# Substitutions in a minibinder against a Bradyrhizobium AraC-like protein

The target is an AraC-like DNA-binding protein from Bradyrhizobium, possibly a single domain of it.

Target sequence: MQPVHRSTARGALAECQLRRIKAAIESTDTPWTLEAMAALIGMSPGRFCKRFRAATGLPPHRWQMLQRIERAKRLLDDRNLTLTDIAYACGYASSAHFSTSFGHATGSTPSEYRRLHPSPAGLRDSTAAQTEASSADSCAAR

Starting binder, 79 residues: DDDDDDDDEAYRQFYRNFYEFEALFDEFLADPDDRARRRRDLRRLFDRMFDLMQRYEEDDFVELYEEVYFLFQFILRNQ

Predicted starting complex, target first:
């Protein structure tokens, strides 16, 4: 057996298999295990990883993690949600685990990301946030 | 395929250690008692994953190991 292993999969997953895996991942906030994903399409774990990577450019675990992180980014736009709320909504057992994984994936903590990436609909919020920070001590409306 | 049989066992072993590491990481965070013991168990899993990564040279293993590395660095900072 060769110590260096390159993708040896012939072609990518069939389009229906890929859609089934992506739909399964997107249908729940709880992450799928490798074996569970492979079993959905009747494939061994190693073959699944190689063919999924051939189809998407990413291993299944990485692809799943990035979907959870993208969901987290959208939830971070909602300033009414705590980091703990978002962690649980994205399938993490704690805000500390979420923050560590988010930092690994994005290079920023969730708090820092929230501060640096105001909602696209909130362009006035970016300006208002500086004004609101000045008046947040005396703001009555929000 | 016949090349994938060795890979399947490697993937099963590596991912089992990964899932166990994640579970222990969450237990470490949830319960301040036994942190010294849990830290030792997490280090054992971390080292086992490194050995598997070195043996098999799978790109997927490197990516999962990097994730575990970040989690383990958090543990070391919060002794």
């Amino acid at each position: 057996m060769q110590p260096v292993h390159r993708s040896t999969a012939r072609g990518a997953l069939a389009e229906c298999q890929l859609r089934r895996i992506k739909a399964a991942i997107e249908s729940t906030d709880t992450p799928w295990t490798l074996e569970a994903m492979a079993a959905l399409i009747g494939m061994s774990p190693g073959r699944f990883c190689k063919r999924f990577r051939a189809a998407t450019g990413l291993p299944p675990h990485r692809w799943q993690m990035l979907q959870r992180i993208e969901r987290a980014k959208r939830l971070l736009d909602d300033r009414n949600l705590t980091l703990t709320d978002i962690a649980y909504a994205c399938g993490y057992a704690s805000s500390a685990h979420f923050s560590t994984s988010f930092g690994h994936a994005t290079g920023s903590t969730p708090s820092e990301y929230r501060r640096l990436h105001p909602s696209p609909a909130g362009l006035r919020d970016s300006t208002a946030a500086q004004t609101e920070a000045s008046s947040a001590d005396s703001c009555a409306a929000r | 395929d016949d090349d994938d049989d060795d890979d399947d066992e490697a993937y099963r072993q590596f991912y089992r250690n990964f899932y166990e590491f994640e579970a222990l990481f969450d237990e470490f965070l949830a319960d301040p008692d036994d942190r010294a013991r849990r830290r030792r168990d997490l280090r054992r899993l971390f080292d086992r994953m490194f050995d598997l990564m070195q043996r098999y040279e799978e790109d997927d293993f490197v990516e999962l190991y990097e994730e575990v590395y970040f989690l383990f660095q958090f543990i070391l900072r919060n002794q």

The site on the target is mostly helical. It includes a basic stretch around Arg47, Lys50 and Arg53, a middle region around Leu34, Pro59 and His61, and a patch running from Ala93 to His104. The binder faces it with helices 1 and 3.

None of these binders has been made or assayed; all structures and binding effects are computed. Each trial modifies the incumbent, the best design so far. Substituted residues always belong to the binder, and the partners they contact belong to the target.

## Trial 1: p.Phe25Glu + p.Leu64Tyr

Phe25 rests against target His97, and Leu64 against His61. Replacing both is predicted to weaken binding severely, so the starting design remains the incumbent. No reliable complex emerges. Either a charge in place of a ring or extra bulk at position 64 could be responsible.

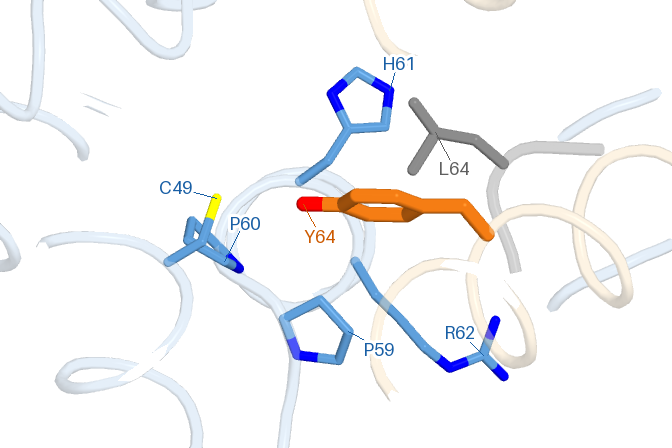
p.Leu64Tyr near target Pro59, His61 and Arg62, with the old side chain gray, the new one orange and target residues blue. In every panel, a dashed line is a polar contact in that particular model; the text follows the consensus of the predictions, so the two can differ.

## Trial 2: p.Asp4Gln + p.Asp26Ser

Asp4 forms salt bridges with target Arg47 and Lys50, while Asp26 touches Ala93 and hydrogen-bonds to His97. The variant is expected to reduce affinity. Ser26 keeps the hydrogen bond without the Ala93 contact, and Gln4 only grazes Arg47. Lost charge pairing plausibly contributes.

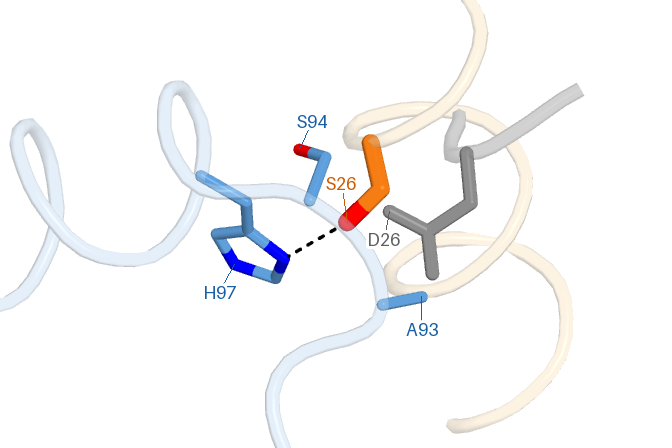
p.Asp26Ser beside target Ala93, Ser94 and His97.

## Trial 3: p.Glu63Asp + p.Phe70Val

Glu63 pairs with target Arg53 and lies against Pro59; Phe70 contacts His104. Shortening both is predicted to strengthen binding, and this variant becomes the incumbent. Val70 still reaches His104, but Asp63 merely brushes Pro59, so the contacts do not explain the gain.

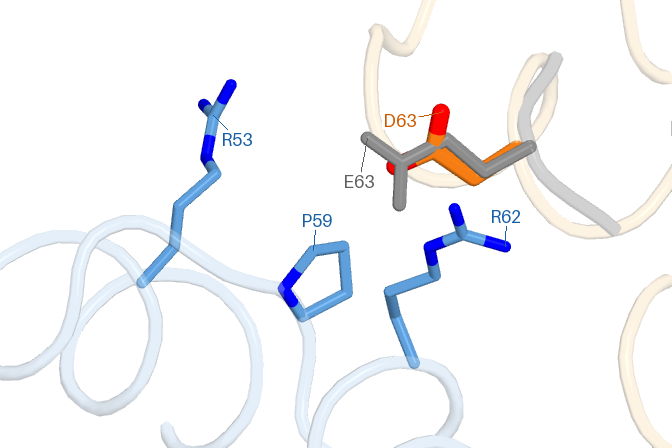
p.Glu63Asp with target Arg53, Pro59 and Arg62.

## Trial 4: p.Arg12Gly + p.Asp60Ser

Arg12 lies against target Pro45 and bridges to Glu35; Asp60 bridges to Arg53 and touches Pro59. Binding is predicted to weaken. Gly12 has no lasting partner, Ser60 retains only Pro59, and binder Tyr15 leaves Cys49. Two salt bridges disappear, and glycine may also loosen the helix.

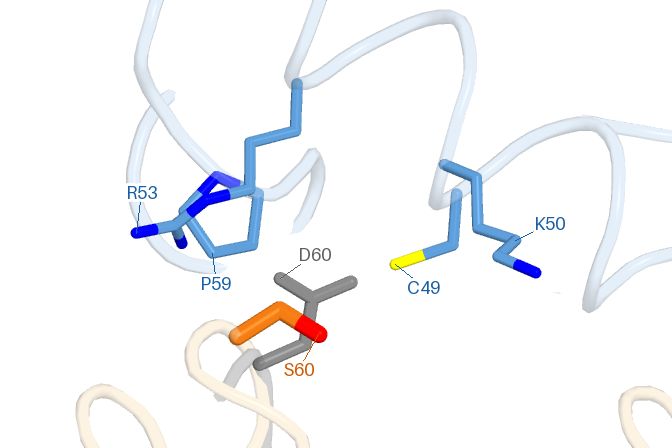
p.Asp60Ser near target Lys50, Arg53 and Pro59.

## Trial 5: p.Asp59Ile + p.Glu66Gln

Asp59 only skims target Arg53, as Glu66 does His104. Removing these acids is expected to reduce affinity. Ile59 finds no partner and Gln66 stays marginal. Elsewhere, binder Asp60 loses Pro59 while Asp4 gains a bridge to Lys50. Even peripheral negative charge may help near this basic surface.

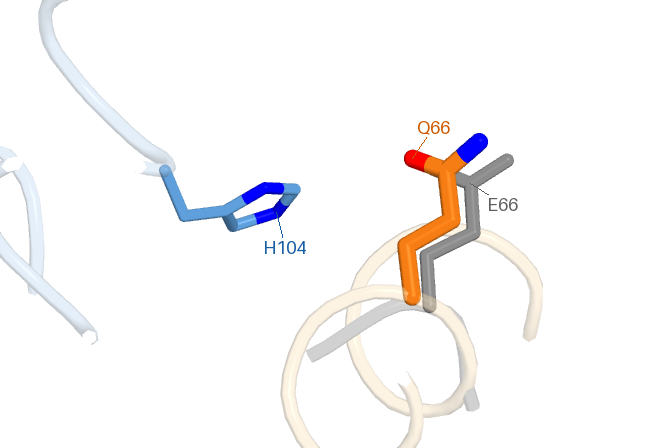
p.Glu66Gln beside target His104.

## Trial 6: p.Asp8Glu + p.Glu58Ile + p.Leu64Phe

Asp8 hydrogen-bonds to target Ser44 and the Gly46 backbone, Glu58 grazes Lys50, and Leu64 contacts His61. A large predicted weakening of binding follows. Glu8 keeps both bonds and adds the Arg47 backbone, Phe64 still meets His61, and Ile58 is unengaged. However, binder Tyr11 loses Leu34 and Arg12 loses Glu35, suggesting that the larger side chains shift the binder.

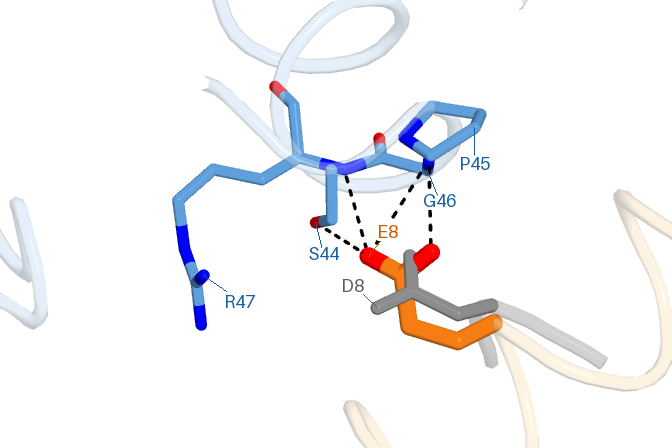
p.Asp8Glu with target Ser44, Gly46 and Arg47.

## Trial 7: p.Tyr11Gln + p.Tyr15Leu

Both tyrosines contact target Leu34 and Cys49, and Tyr11 also covers Gly46. Their replacement is expected to reduce affinity sharply. The variant has no dependable docking position, perhaps because two broad packing surfaces vanish together.

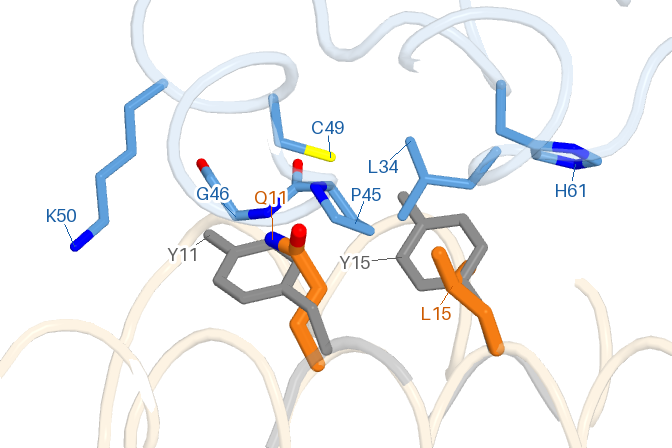
p.Tyr11Gln + p.Tyr15Leu laid onto the earlier design's pose, near target Leu34, Gly46 and Cys49.

## Trial 8: p.Leu29Met + p.Ala30Arg + p.Glu67Asp

Leu29 lightly touches target Ser94, Ala96 and His97, Ala30 has no stable partner, and Glu67 hydrogen-bonds to His61. The combination is expected to enhance affinity and takes over as incumbent.

Met29 settles against Ala96, Arg30 brushes Ala93, and Asp67 bridges to Arg62 and bonds to His104. Binder Glu22 now bonds to His61, Phe25 reaches Ala96 and Asp26 bonds to Ser94, although Tyr11 and Arg12 lose some packing. The richer polar network may be the reason, but no single substitution can be credited.

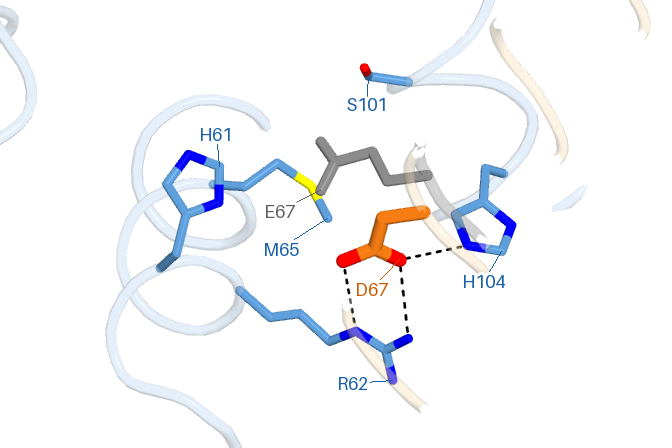
p.Glu67Asp among target His61, Arg62 and His104.

## Trial 9: p.Tyr15Phe + p.Glu22Met

Tyr15 spans target Leu34 and His61; Glu22 bonds to His61 and lies against His97. This pair is predicted to weaken binding greatly. Phe15 retains only Leu34, Met22 scarcely reaches His97, and binder Phe25 loses Ala96. Both positions let go of His61, which suggests that it favors polar groups here.

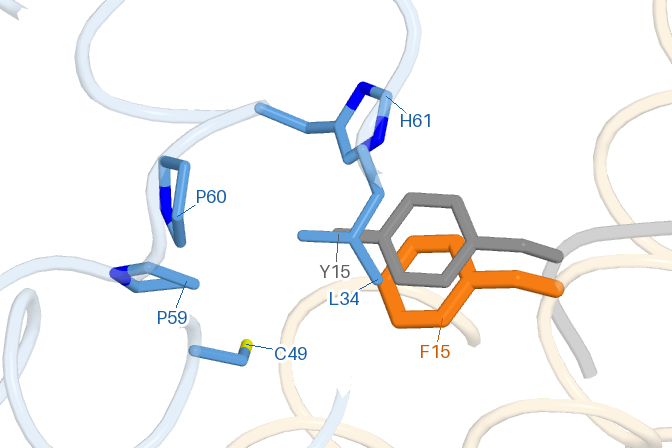
p.Tyr15Phe near target Leu34 and His61.

## Trial 10: p.Asp8Met + p.Tyr11Ala + p.Gln54Arg

Asp8 bonds to target Ser44 and Gly46, Tyr11 covers Gly46 and Cys49, and Gln54 makes no steady contact. Affinity is expected to fall steeply. Met8 leans on Ser44 and Pro45 without hydrogen bonds, Ala11 hardly reaches Gly46, and Arg54 remains free. The loss of both polar anchoring and packing is the likely cause.

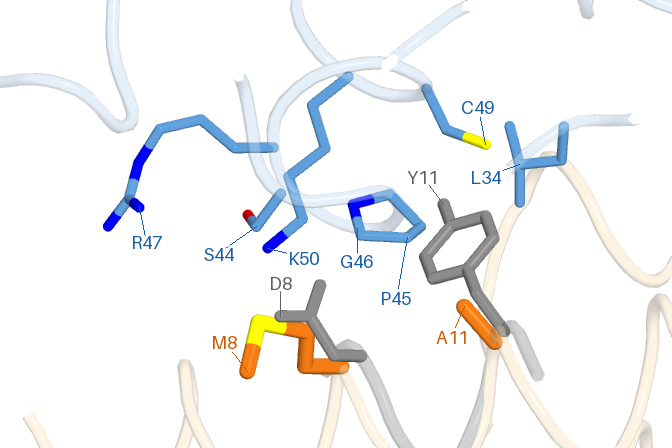
p.Asp8Met + p.Tyr11Ala near target Ser44, Pro45, Gly46 and Cys49.

## Trial 11: p.Asp1Ser + p.Tyr15Ala + p.Phe25Leu

Asp1 pairs with target Arg47, Tyr15 contacts Leu34 and His61, and Phe25 contacts Ala96 and His97. Changing all three is predicted to weaken binding drastically. No credible bound arrangement remains, possibly because helix 1 loses aromatic support at two separate patches.

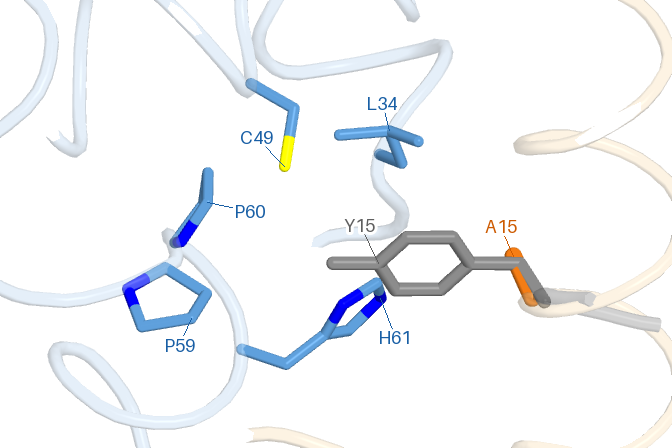
p.Tyr15Ala with target Leu34 and His61.

## Trial 12: p.Tyr15Ile + p.Arg30Phe + p.Asp59Thr

Tyr15 lies between target Leu34 and His61, Arg30 grazes Ala93, and Asp59 rests on Arg53. The result is a large expected reduction in affinity. Phe30 gains packing on Ala93 and Ser94, but Ile15 holds only Leu34 and Thr59 recedes from Arg53. Binder Glu22 also loses its His61 bond, and Glu58 its Lys50 bridge. As in trial 9, disengagement from His61 may matter.

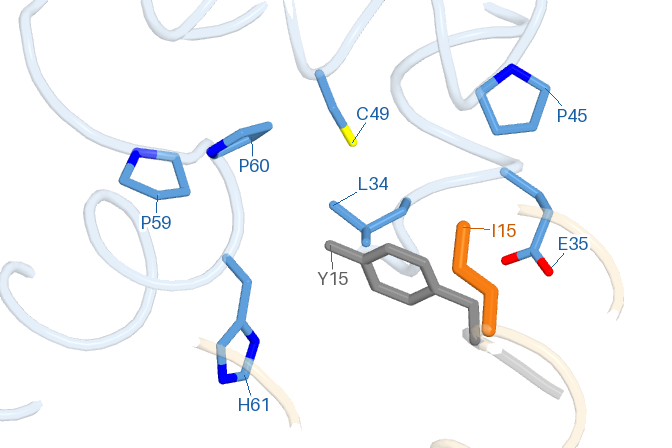
p.Tyr15Ile beside target Leu34 and His61.

## Trial 13: p.Tyr11Met + p.Phe74Asn

Tyr11 covers target Gly46 and Cys49, and Phe74 touches Ala96. Predicted binding is essentially unchanged, so the incumbent stays. Met11 keeps Cys49, and Asn74 hydrogen-bonds to Thr100. Methionine may preserve packing that glutamine and alanine cannot, though each was tried with different companion substitutions.

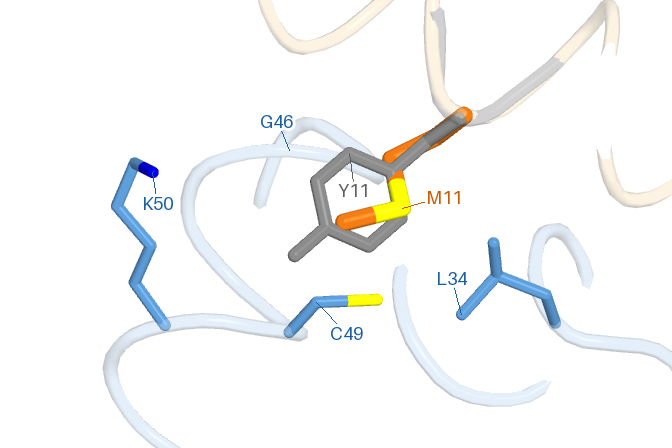
p.Tyr11Met near target Gly46 and Cys49.

## Trial 14: p.Phe18Leu

Phe18 sits against target His61. This single substitution is predicted to strengthen binding and is carried forward. Leu18 keeps the contact, while binder Asp7 gains packing on Lys50, Arg12 regains Pro45, and Val70 loses Thr100. A smaller hydrophobic side chain may let helix 1 seat better.

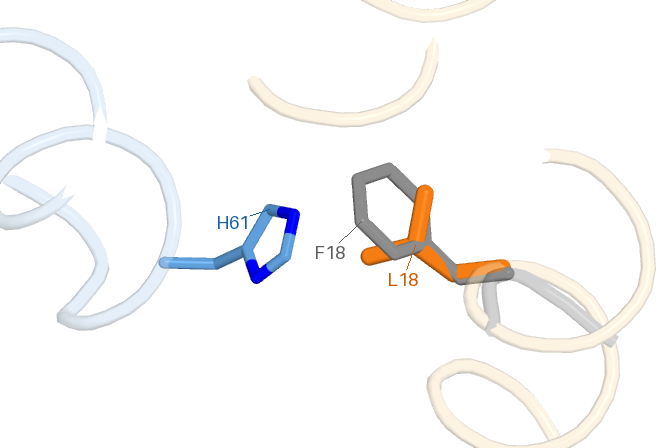
p.Phe18Leu against target His61.

## Trial 15: p.Glu58Asp

Glu58, in a binder loop, forms a salt bridge with target Lys50. Shortening it is expected to leave affinity about the same, and the change is not kept. Asp58 makes no lasting contact, so this bridge appears dispensable.

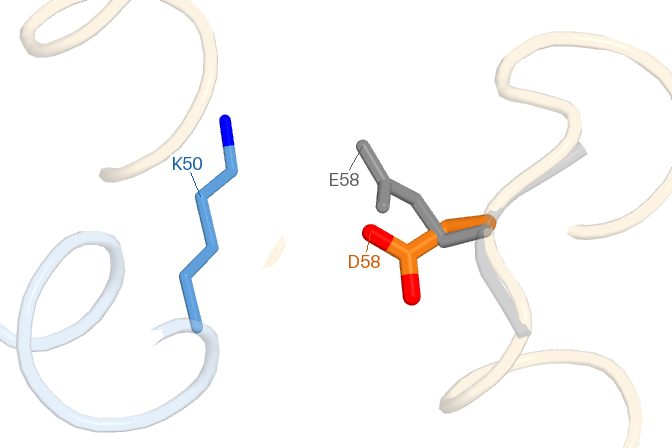
p.Glu58Asp near target Lys50.

## Trial 16: p.Phe74Tyr

Phe74 rests on target Ala96. Adding a hydroxyl has little predicted effect on binding, and the incumbent stands. Tyr74 keeps the same contact, and binder Arg12 regains its Glu35 bridge. Together with trial 13, this suggests a tolerant position.

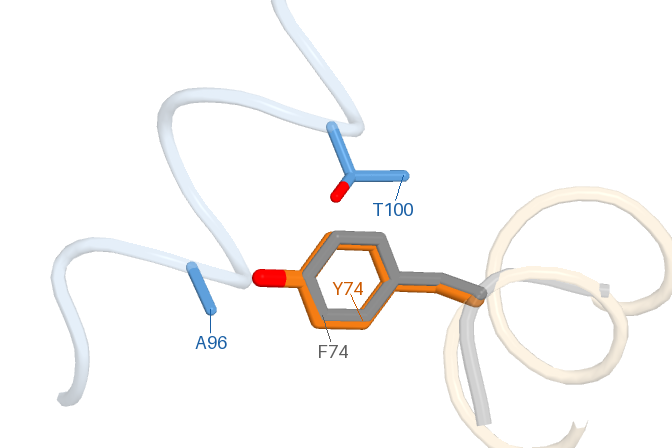
p.Phe74Tyr beside target Ala96 and Thr100.

## Trial 17: p.Leu18Phe + p.Asp63Leu + p.Leu64Val

Leu18 touches target His61, and Leu64 touches Pro59 and His61. Asp63 by now bridges to Arg53 and Arg62 and contacts Pro59. The set is expected to reduce affinity. Leu63 keeps the packing and a backbone bond to Arg62 but forfeits both salt bridges, and Val64 loses Pro59. Phe18 still meets His61, which binder Asp67 gains and Tyr15 and Glu22 lose. Undoing trial 14 probably adds to the cost of the lost charge.

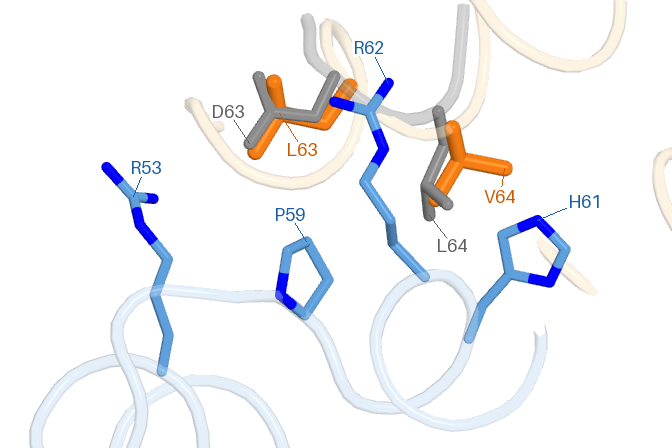
p.Asp63Leu + p.Leu64Val with target Arg53, Pro59, His61 and Arg62.

## Trial 18: p.Glu22Arg + p.Phe25Asn + p.Val70Ile

Glu22 engages target His61 and His97, Phe25 covers Ala96 and His97, and Val70 meets His104. Binding is predicted to weaken markedly, with no trustworthy pose. Charge reversal and ring loss beside His97 seem likelier causes than the modest change at position 70.

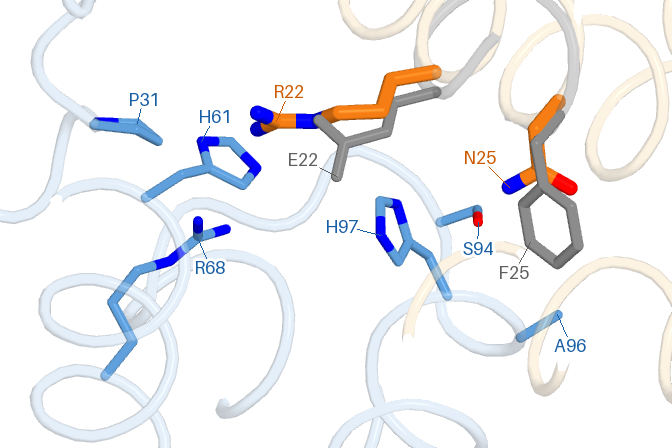
p.Glu22Arg + p.Phe25Asn laid onto the earlier design's pose, near target His61, Ala96 and His97.

## Trial 19: p.Asp8His + p.Leu18Asn + p.Phe25Leu

Asp8 bonds to target Ser44 and Gly46, Leu18 contacts His61, and Phe25 contacts Ala96 and His97. These substitutions are expected to reduce affinity heavily. The binder finds no convincing placement, perhaps because three points along helix 1 are disturbed at once.

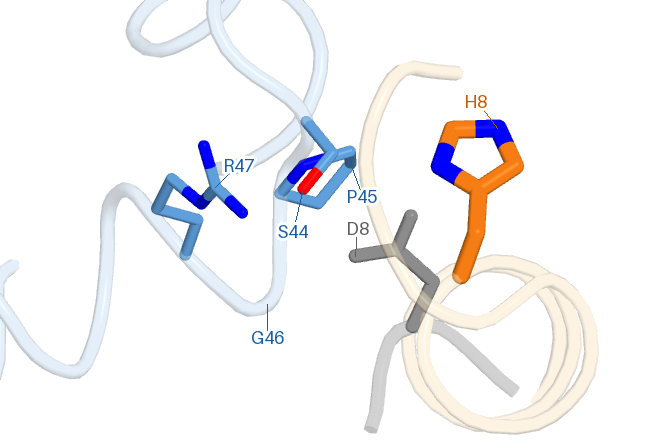
p.Asp8His near target Ser44, Gly46 and Arg47.

## The resulting design

The best design comes from trial 14 and carries p.Phe18Leu + p.Leu29Met + p.Ala30Arg + p.Glu63Asp + p.Glu67Asp + p.Phe70Val. It is predicted to bind far more strongly than the start, through a confidently modelled interface.

Final sequence: DDDDDDDDEAYRQFYRNLYEFEALFDEFMRDPDDRARRRRDLRRLFDRMFDLMQRYEEDDFVDLYEDVYVLFQFILRNQ

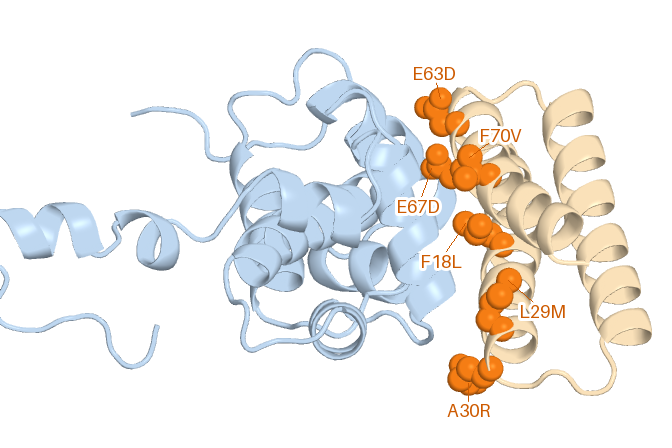
The whole final complex, with the target pale blue, the binder pale orange and side chains that differ from the start as orange spheres.

## What this target wants from a binder

The predictions favor acids facing the target's basic residues: binder Asp4 and Asp7 at Arg47 and Lys50, and Asp60, Asp63, Glu66 and Asp67 at Arg53 and Arg62. They also favor a short acid at position 8, bonding to target Ser44 and the Gly46 backbone.

Around target His61, the preferred binder residues are Tyr15, Glu22 and medium-sized leucines at 18 and 64. At the Ala93–His104 patch, the modelled interface uses Phe25 and Met29 for packing, Asp26 and Arg30 for hydrogen bonds, and Val70 and Leu71 from helix 3. Position 11 seems to need a sizeable packing side chain, whereas position 74 and the length of the acid at 58 allow some freedom.

The predictions argue against stripping acids from the interface, putting aromatic rings at 18 or 64, and replacing Asp8, Tyr15, Glu22 or Phe25. Only the preference at position 18 is isolated by a single substitution; these other warnings are inferred from combinations.